Client: What is the target?

Consultant: A serine/threonine protein kinase from Crocosphaera watsonii, possibly just one domain of it.

Client: Here is its sequence: MAHSAEVYIPLNVNHSPFNVGIPINLPMFTHQQIQNLTKIYNLDFSPEQEEKLMDLVGGNPYLLKLALYNISLGKVTLDELLLADTHAVSNIYLDHLQRQLWNLQKQNSGLLDALEKVVFAPKPIELDFVESIRLQSLGLVNFQGNEVVISCSLYQQYFQQYFCSQD

And my starting nanobody: QVQLVESGGGLVQAGGSLRLSCAASGYTYSIIAMGWYRQAPGKERELVAGIIWNSGNKYYADSVKGRFTISRDNAKNTVYLQMNSLKPEDTAVYYCAALAPFGNDDLYWGQGTQVTVSS

Computed backbone of the complex, before any changes:
């Protein structure tokens, strides 16, 4: 049985779970799992707040845990995080986003070109099968049939800005 | 290294069925997806169907949707392609392919098996 990727998340400086660079291929969280996780962090979000957080991180367990951890520490509020283009997003996600970019660059420039097509497409698009699987294994896209869509708005916003700045 | 062994090709009448098998051996712990490509004479090799090993998500070319079914047997590290309602344009050499994690090679290939659909 082959595995696409594994995440090793060592507890290090300040017990942050986010200092490991290996991609995760994990199932998306359900609403119930999100509710259970927010209780663990001693947070109480309204259903509307949960929906907005889900839109931002797409149910990605890693991104969700990072948000809840930093909110629980008082480093950011949910409202600040949902504004998407603030320094708050940079403060908690920048290391992760830069690691994702580095992983794409290690896989040769072909994956970056494929990701660019996805983040600027007005609808789901079909990529080469191998490219689609590689991007999905990094958690960057989700399949819709043969097509792919960016996995969350956090990634869409970051990479759209990245690609525009390269011009 | 991963080795792929295909079987099940042959000659069949239009409207008929065939089932292709591909058994993987070697470093199969590293396989993240498997699939079937085909190449007709004078044409480029094209993806027919694929399956992502852990999730079971399936991919089909538009030309075969509804007629072909990809499946797997995890215990045998084997992928199958059930080909129904075959048409003469399905005539091709069918290649099993396997995708390993990031590395030097993107795909491992089998030797291919001929499928010929007579009208």
């Amino acid at each position: 049985m082959a595995h696409s990727a594994e995440v090793y998340i060592p507890l290090n400086v300040n017990h942050s779970p986010f200092n490991v660079g290996i991609p995760i291929n994990l199932p998306m969280f359900t609403h119930q799992q999100i509710q259970n996780l927010t209780k663990i962090y001693n947070l109480d979000f309204s259903p509307e707040q949960e929906e907005k957080l889900m839109d931002l991180v797409g149910g990605n367990p890693y991104l969700l845990k990072l948000a809840l951890y930093n909110i629980s520490l008082g480093k950011v509020t949910l409202d600040e995080l949902l504004l998407a283009d603030t320094h708050a997003v940079s403060n908690i996600y920048l290391d992760h986003l830069q690691r994702q970019l580095w992983n794409l660059q290690k896989q040769n420039s072909g994956l970056l070109d494929a990701l660019e097509k996805v983040v600027f497409a007005p609808k789901p698009i079909e990529l080469d099968f191998v490219e689609s699987i590689r991007l999905q294994s990094l958690g960057l896209v989700n399949f819709q049939g043969n097509e792919v869509v960016i996995s969350c708005s956090l990634y869409q916003q970051y990479f759209q800005q990245y690609f525009c700045s390269q011009d | 290294q991963v080795q792929l062994v295909e079987s099940g090709g042959g000659l069949v009448q239009a409207g008929g069925s065939l089932r292709l098998s591909c058994a993987a051996s070697g470093y199969t712990y590293s396989i993240i997806a498997m699939g079937w490509y085909r190449q007709a004479p004078g044409k480029e090799r094209e993806l027919v169907a694929g399956i992502i090993w852990n999730s079971g998500n399936k991919y089909y070319a538009d030309s075969v949707k509804g007629r072909f079914t990809i499946s797997r047997d995890n215990a045998k590290n084997t992928v199958y392609l059930q080909m129904n309602s075959l048409k003469p344009e399905d005539t091709a050499v069918y290649y099993c392919a396997a995708l390993a994690p990031f590395g030097n090679d993107d795909l491992y290939w089998g030797q291919g098996t001929q499928v010929t659909v007579s009208s």

Where does it sit?

Consultant: Against a target helix bearing F129, V130, I133 and R134, and beside the target's F143 and N146. All structures and binding effects here are computed, not measured. Numbering is sequential along each chain, without an antibody scheme. Each variant builds on the parent, the best design so far.

Client: Would G50Y and W53Y in CDR2, with P101Y and F102H in CDR3, tighten or loosen the grip?

Consultant: Loosen it, by prediction. Binder F102 lies against target Q107, R134 and L138, and a more polar histidine may serve less well there. But the variant has no reliable pose, so the cause is unclear.

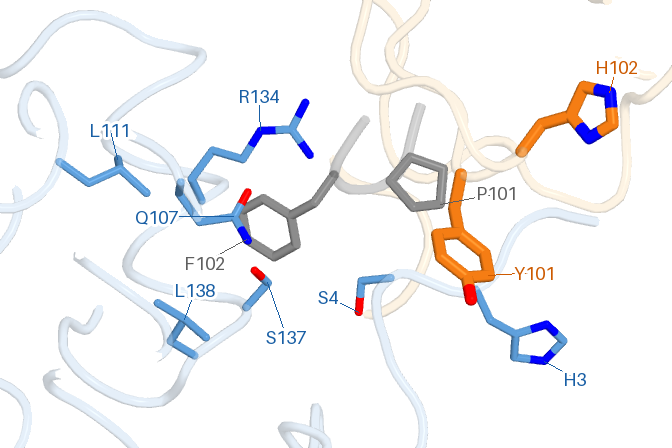
F102H and P101Y overlaid on the parent's pose near target Q107, R134 and L138, with old side chains gray, new ones orange and target residues blue. Throughout, dashed lines are the polar contacts of just the one model drawn; the discussion ignores those that don't recur across predictions.

Client: Do I52R, L99Q, F102V and D105Y impair binding?

Consultant: Yes, predicted binding suffers, and no placement is convincing. Binder I52 and L99 both cover target I133, so putting charged or polar groups on that greasy surface is a plausible cost.

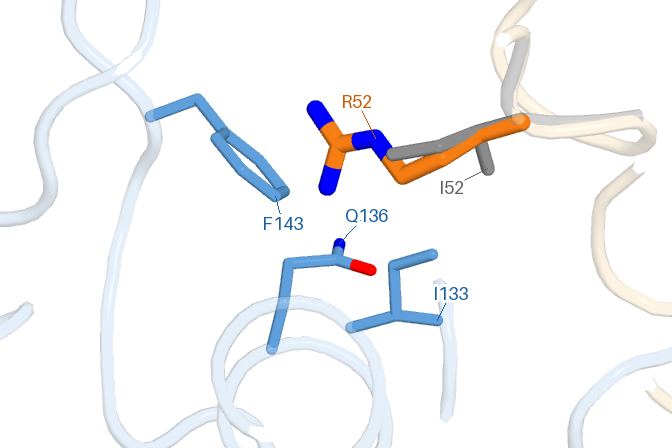
I52R overlaid on the parent's pose near target I133, Q136 and F143.

Client: Evaluate Y59G with F102Q: better binder, worse, or equivalent?

Consultant: Worse, as modelled, with an uncertain pose. Both mutations remove aromatic rings from the interface. Glycine cannot replace binder Y59's hydrogen bond to target E126 or its packing against F129 and N146.

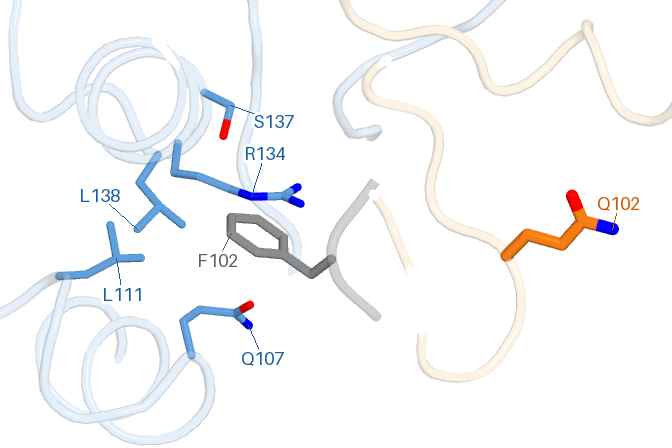
F102Q overlaid on the parent's pose near target Q107, R134 and L138.

Client: What is the effect of I32R in CDR1 with P101L?

Consultant: Negative, computationally. Binder I32 rests on target I133, while P101 grazes R134. Arginine would bring positive charge near R134, and losing proline may loosen CDR3, though no dependable pose confirms either idea.

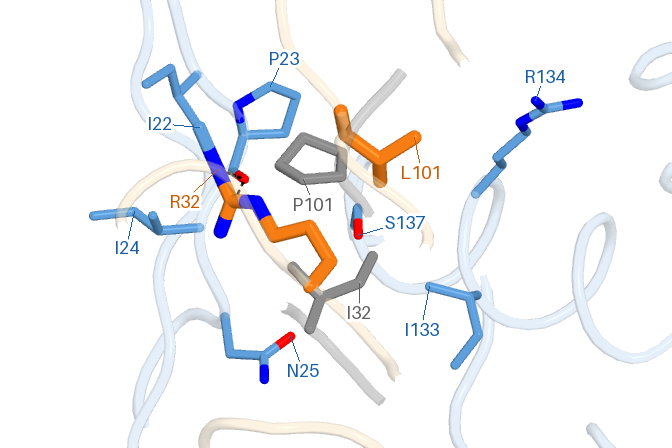
I32R and P101L near target I133, R134 and S137.

Client: Do T28N and Y29K, in CDR1, weaken or strengthen the association?

Consultant: Neither, in the prediction, so the parent stays. These positions make no lasting target contact before or after. As the pose shifts, binder F102 gains target L111 and binder Y59 stops packing against target E126.

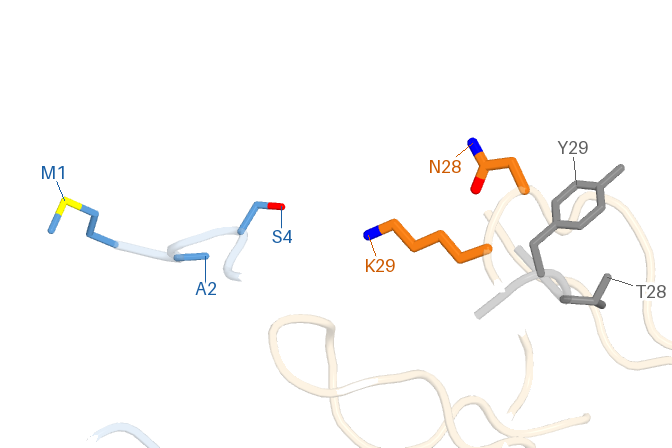
T28N and Y29K near target M1, A2 and S4.

Client: Which way does affinity move with A33S and L99Y?

Consultant: Downward, by prediction, with no clear pose. Binder A33 only brushes target I133, but L99 nestles among V130, I133 and R134. Tyrosine's larger, hydroxyl-tipped ring may fit there poorly.

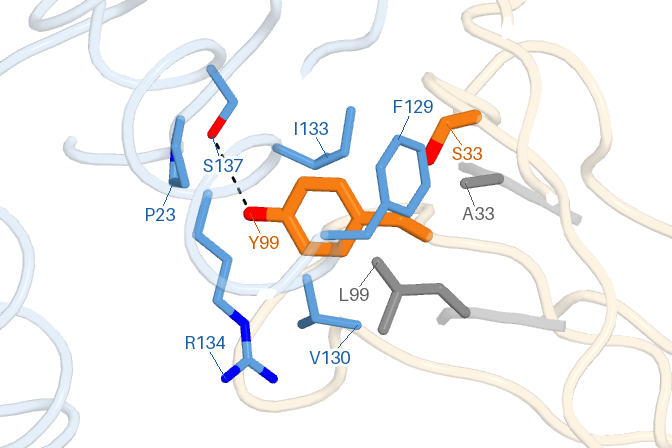
A33S and L99Y near target V130, I133 and R134.

Client: Would Y29I with I32F tighten or loosen the grip?

Consultant: The modelled grip loosens, and the placement becomes doubtful. Binder Y29 has no regular target partner, so I suspect position 32, where a rigid ring may suit target I133 less than an aliphatic chain does.

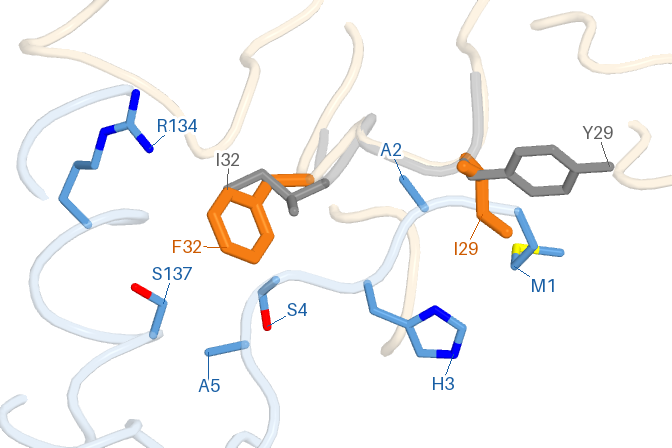
Y29I and I32F overlaid on the parent's pose near target R134, S137 and the N-terminus.

Client: Do I31V and Y59L impair binding?

Consultant: No, predicted binding improves, and this becomes the parent. Binder L59 gives up tyrosine's hydrogen bond to target E126, keeps F129 and N146, and adds F143, a reasonable neighbour for leucine. The pose shifts, and binder D105 forms a salt bridge with target R134. Position 31 stays out of contact, but its contribution cannot be separated.

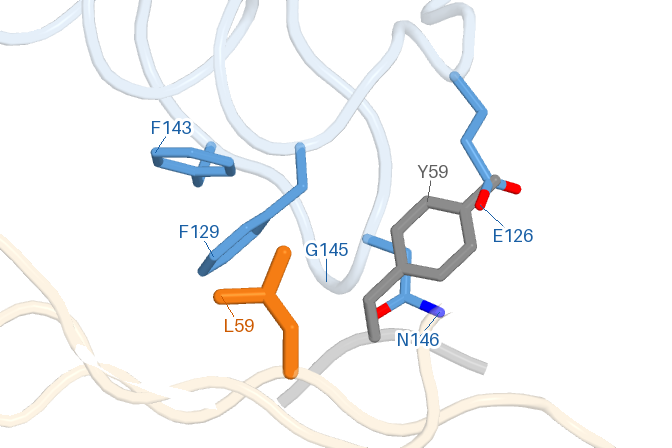
Y59L near target E126, F129, F143 and N146.

Client: Evaluate I52Y with N57I, both in CDR2.

Consultant: A far worse binder, as predicted, without a trustworthy pose. Binder I52 fits against target I133 and F143, where tyrosine may be too bulky. N57 only skims F143, though isoleucine also removes its ability to hydrogen-bond through the side chain.

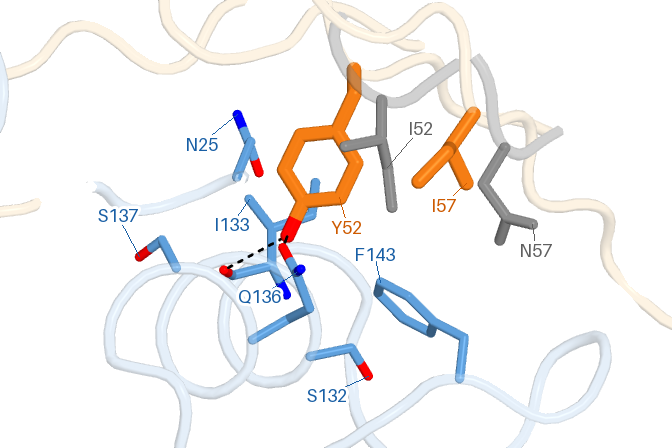
I52Y and N57I near target I133, Q136 and F143.

Client: What is the effect of G50L, N57R, P101F and D105E?

Consultant: Strongly negative, in the model. All enlarge residues at the interface, and glutamate could disturb binder D105's salt bridge to target R134 despite keeping the charge. With the pose unresolved, I cannot single one out.

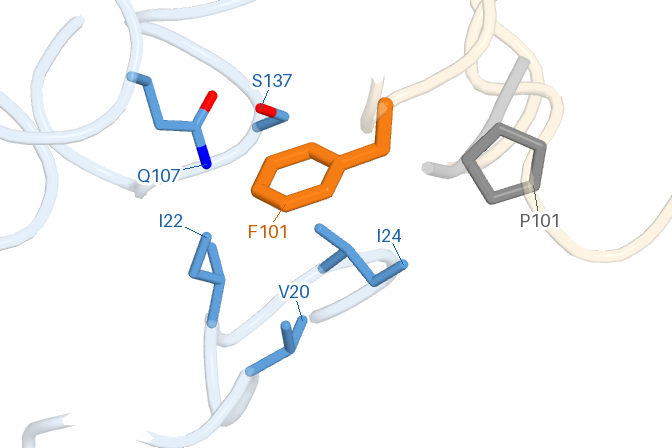
P101F near target I22, I24 and S137.

Client: Do I32L and I52V weaken or strengthen the association?

Consultant: They strengthen it greatly, by prediction, giving a new parent. In the previous parent, binder I32 only grazes the helix; L32 packs against target I133, R134 and S137. V52 retains target I133 and F143 with a smaller side chain. Perhaps that lets CDR2 settle closer, since in the shifted pose binder N54 hydrogen-bonds to target Q136 and binder N57 meets target F143.

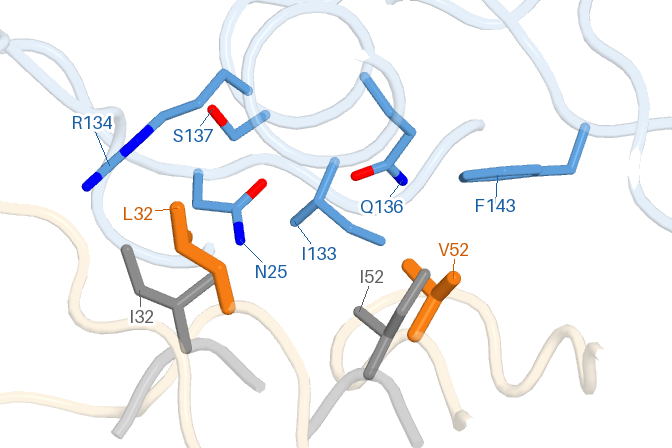
I32L and I52V near target I133, R134, S137 and F143.

Client: Where does affinity go with W53F, S55D, G103D and N104T?

Consultant: Upward, as computed, and all are carried forward. Binder D55 turns serine's glancing contact with target Q136 into a hydrogen bond, for which a carboxylate is a good acceptor. Binder T104 gains a backbone hydrogen bond with target R134, and the shifted pose lets binder N57 bond to target G145's backbone. F53 remains off the target, and D103 still just brushes R134. The gain belongs to the set.

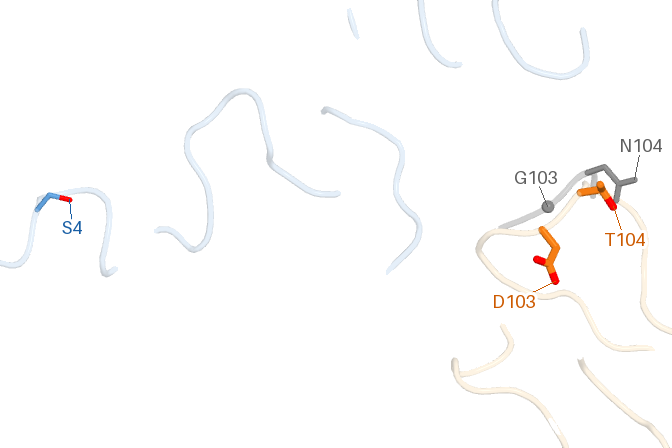
G103D and N104T near target S4.

Client: Would V52L, K58G, L59N and L107M tighten or loosen the grip?

Consultant: Loosen it sharply, the prediction says, leaving no credible pose. Binder V52, L59 and L107 cover target I133, F129 and V130, respectively, while K58 is peripheral. Enlarging 52 and making 59 polar may spoil that hydrophobic fit.

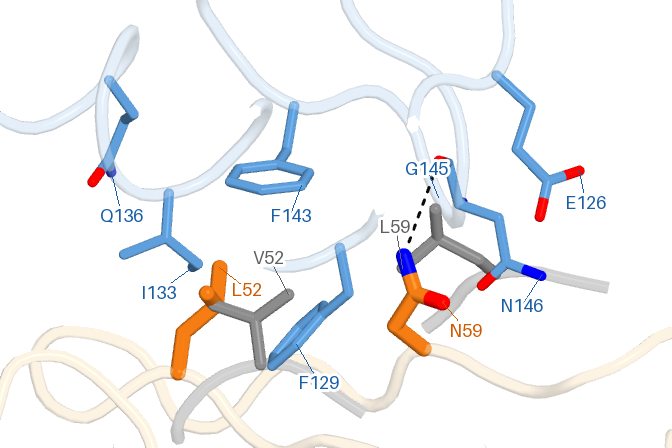
V52L and L59N near target F129, I133, F143 and N146.

Client: Do G50W, D55L, N57Q and D103V impair binding?

Consultant: Yes, modelled binding is impaired. Binder W50 reaches target F129, V130 and I133, and Q57 keeps the bond to G145. But L55 only packs against target Q136 and F143, and V103 drifts from R134. In the shifted pose, binder N54 also loses its Q136 bond and L32 leaves I133. The added packing apparently fails to repay those losses.

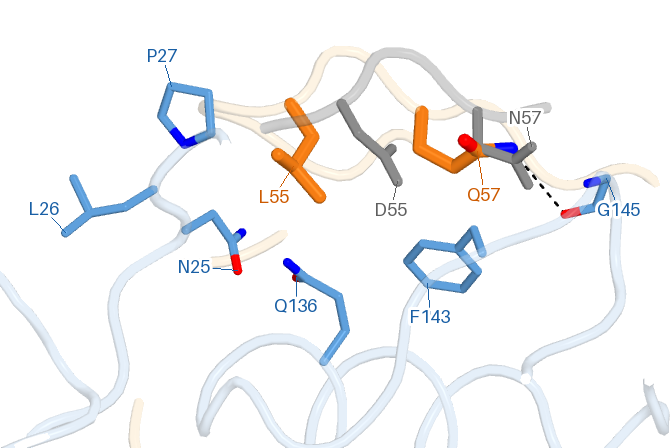
D55L and N57Q near target Q136, F143 and G145.

Client: How do you rate V52I with L59H?

Consultant: Far worse, by prediction. Binder I52 adds target F129, while H59 hydrogen-bonds to target E126 and N146 but leaves F143. The pose moves, and binder N57 stops packing against target G145. These contacts do not explain so large a drop, though burying a polar histidine may be costly.

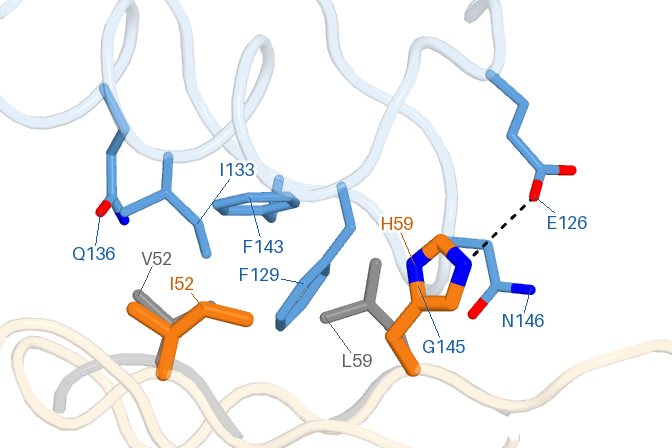
V52I and L59H near target E126, F129, F143 and N146.

Client: And the effect of K58T with F102T?

Consultant: Neutral, as predicted, so neither is kept. Position 58 still only skirts target G145 and N146. Binder F102, now resting on target I22, gives way to a threonine whose backbone bonds with R134, and binder D105 gains target V130. The ring seems dispensable in this parent.

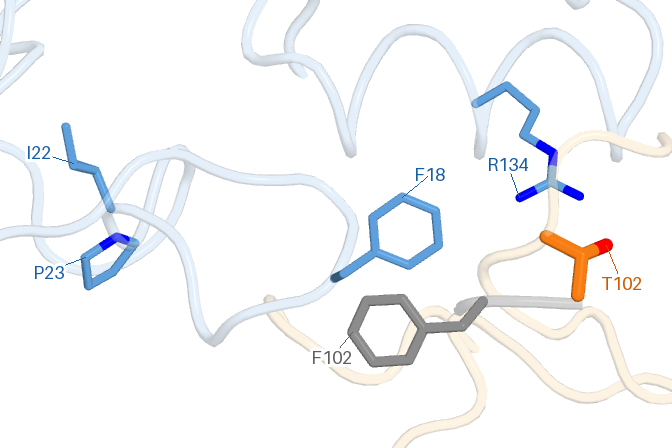
F102T near target I22, P23 and R134.

Client: Do M34I and L59Y weaken or strengthen the association?

Consultant: Neither, in the model, and the parent stands. Binder Y59 regains the hydrogen bond to target E126 but loses F143. As the pose shifts, binder position 34 moves from grazing target F129 to packing against F18, which binder A24 and F53 also reach. Leucine's advantage at 59, if any, may depend on its surroundings.

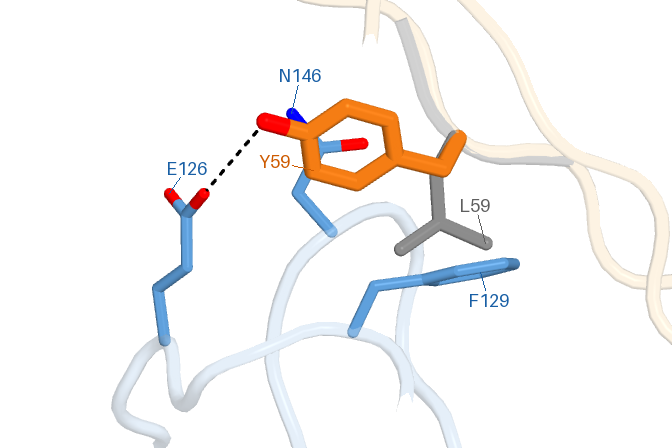
L59Y near target E126, F129 and N146, with the parent overlaid on the variant's pose.

Client: Which design is best overall?

Consultant: The one carrying I31V, I32L, I52V, W53F, S55D, Y59L, G103D and N104T. It is predicted to bind far better than the start, with moderate confidence in its interface.

Its sequence is: QVQLVESGGGLVQAGGSLRLSCAASGYTYSVLAMGWYRQAPGKERELVAGIVFNDGNKLYADSVKGRFTISRDNAKNTVYLQMNSLKPEDTAVYYCAALAPFDTDDLYWGQGTQVTVSS

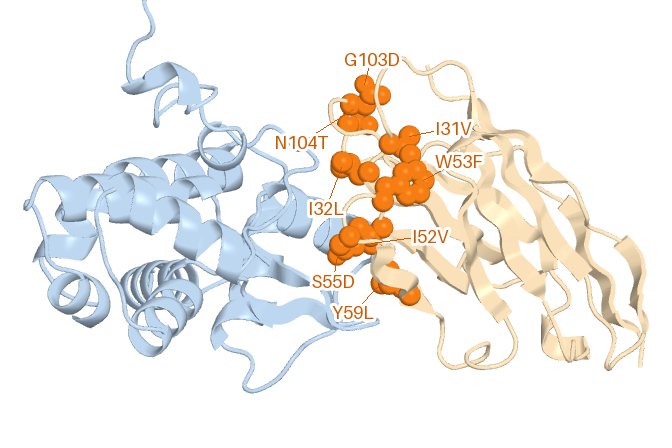
The final complex, with the target pale blue, the binder pale orange and the changed side chains as orange spheres.

Client: So what does this target want from a binder?

Consultant: The predictions favor aliphatic side chains over the target's F129, V130, I133 and F143: leucine at binder positions 32, 47, 99 and 107, valine at 52, and leucine or perhaps tyrosine at 59. Around that core they favor hydrogen bonds, from binder N54 and D55 to target Q136, from N57 to G145, from Y60's backbone to N146, and from the CDR3 backbone to R134. Binder positions 28, 29, 58 and 102 can tolerate some change.

They argue against arginine or an aromatic ring at 32 or 52, enlarging 50, replacing L99 with glutamine or tyrosine, putting glycine, asparagine or histidine at 59, and giving up the bonds to target Q136. Since mutations always come in groups here, each of these preferences is an inference.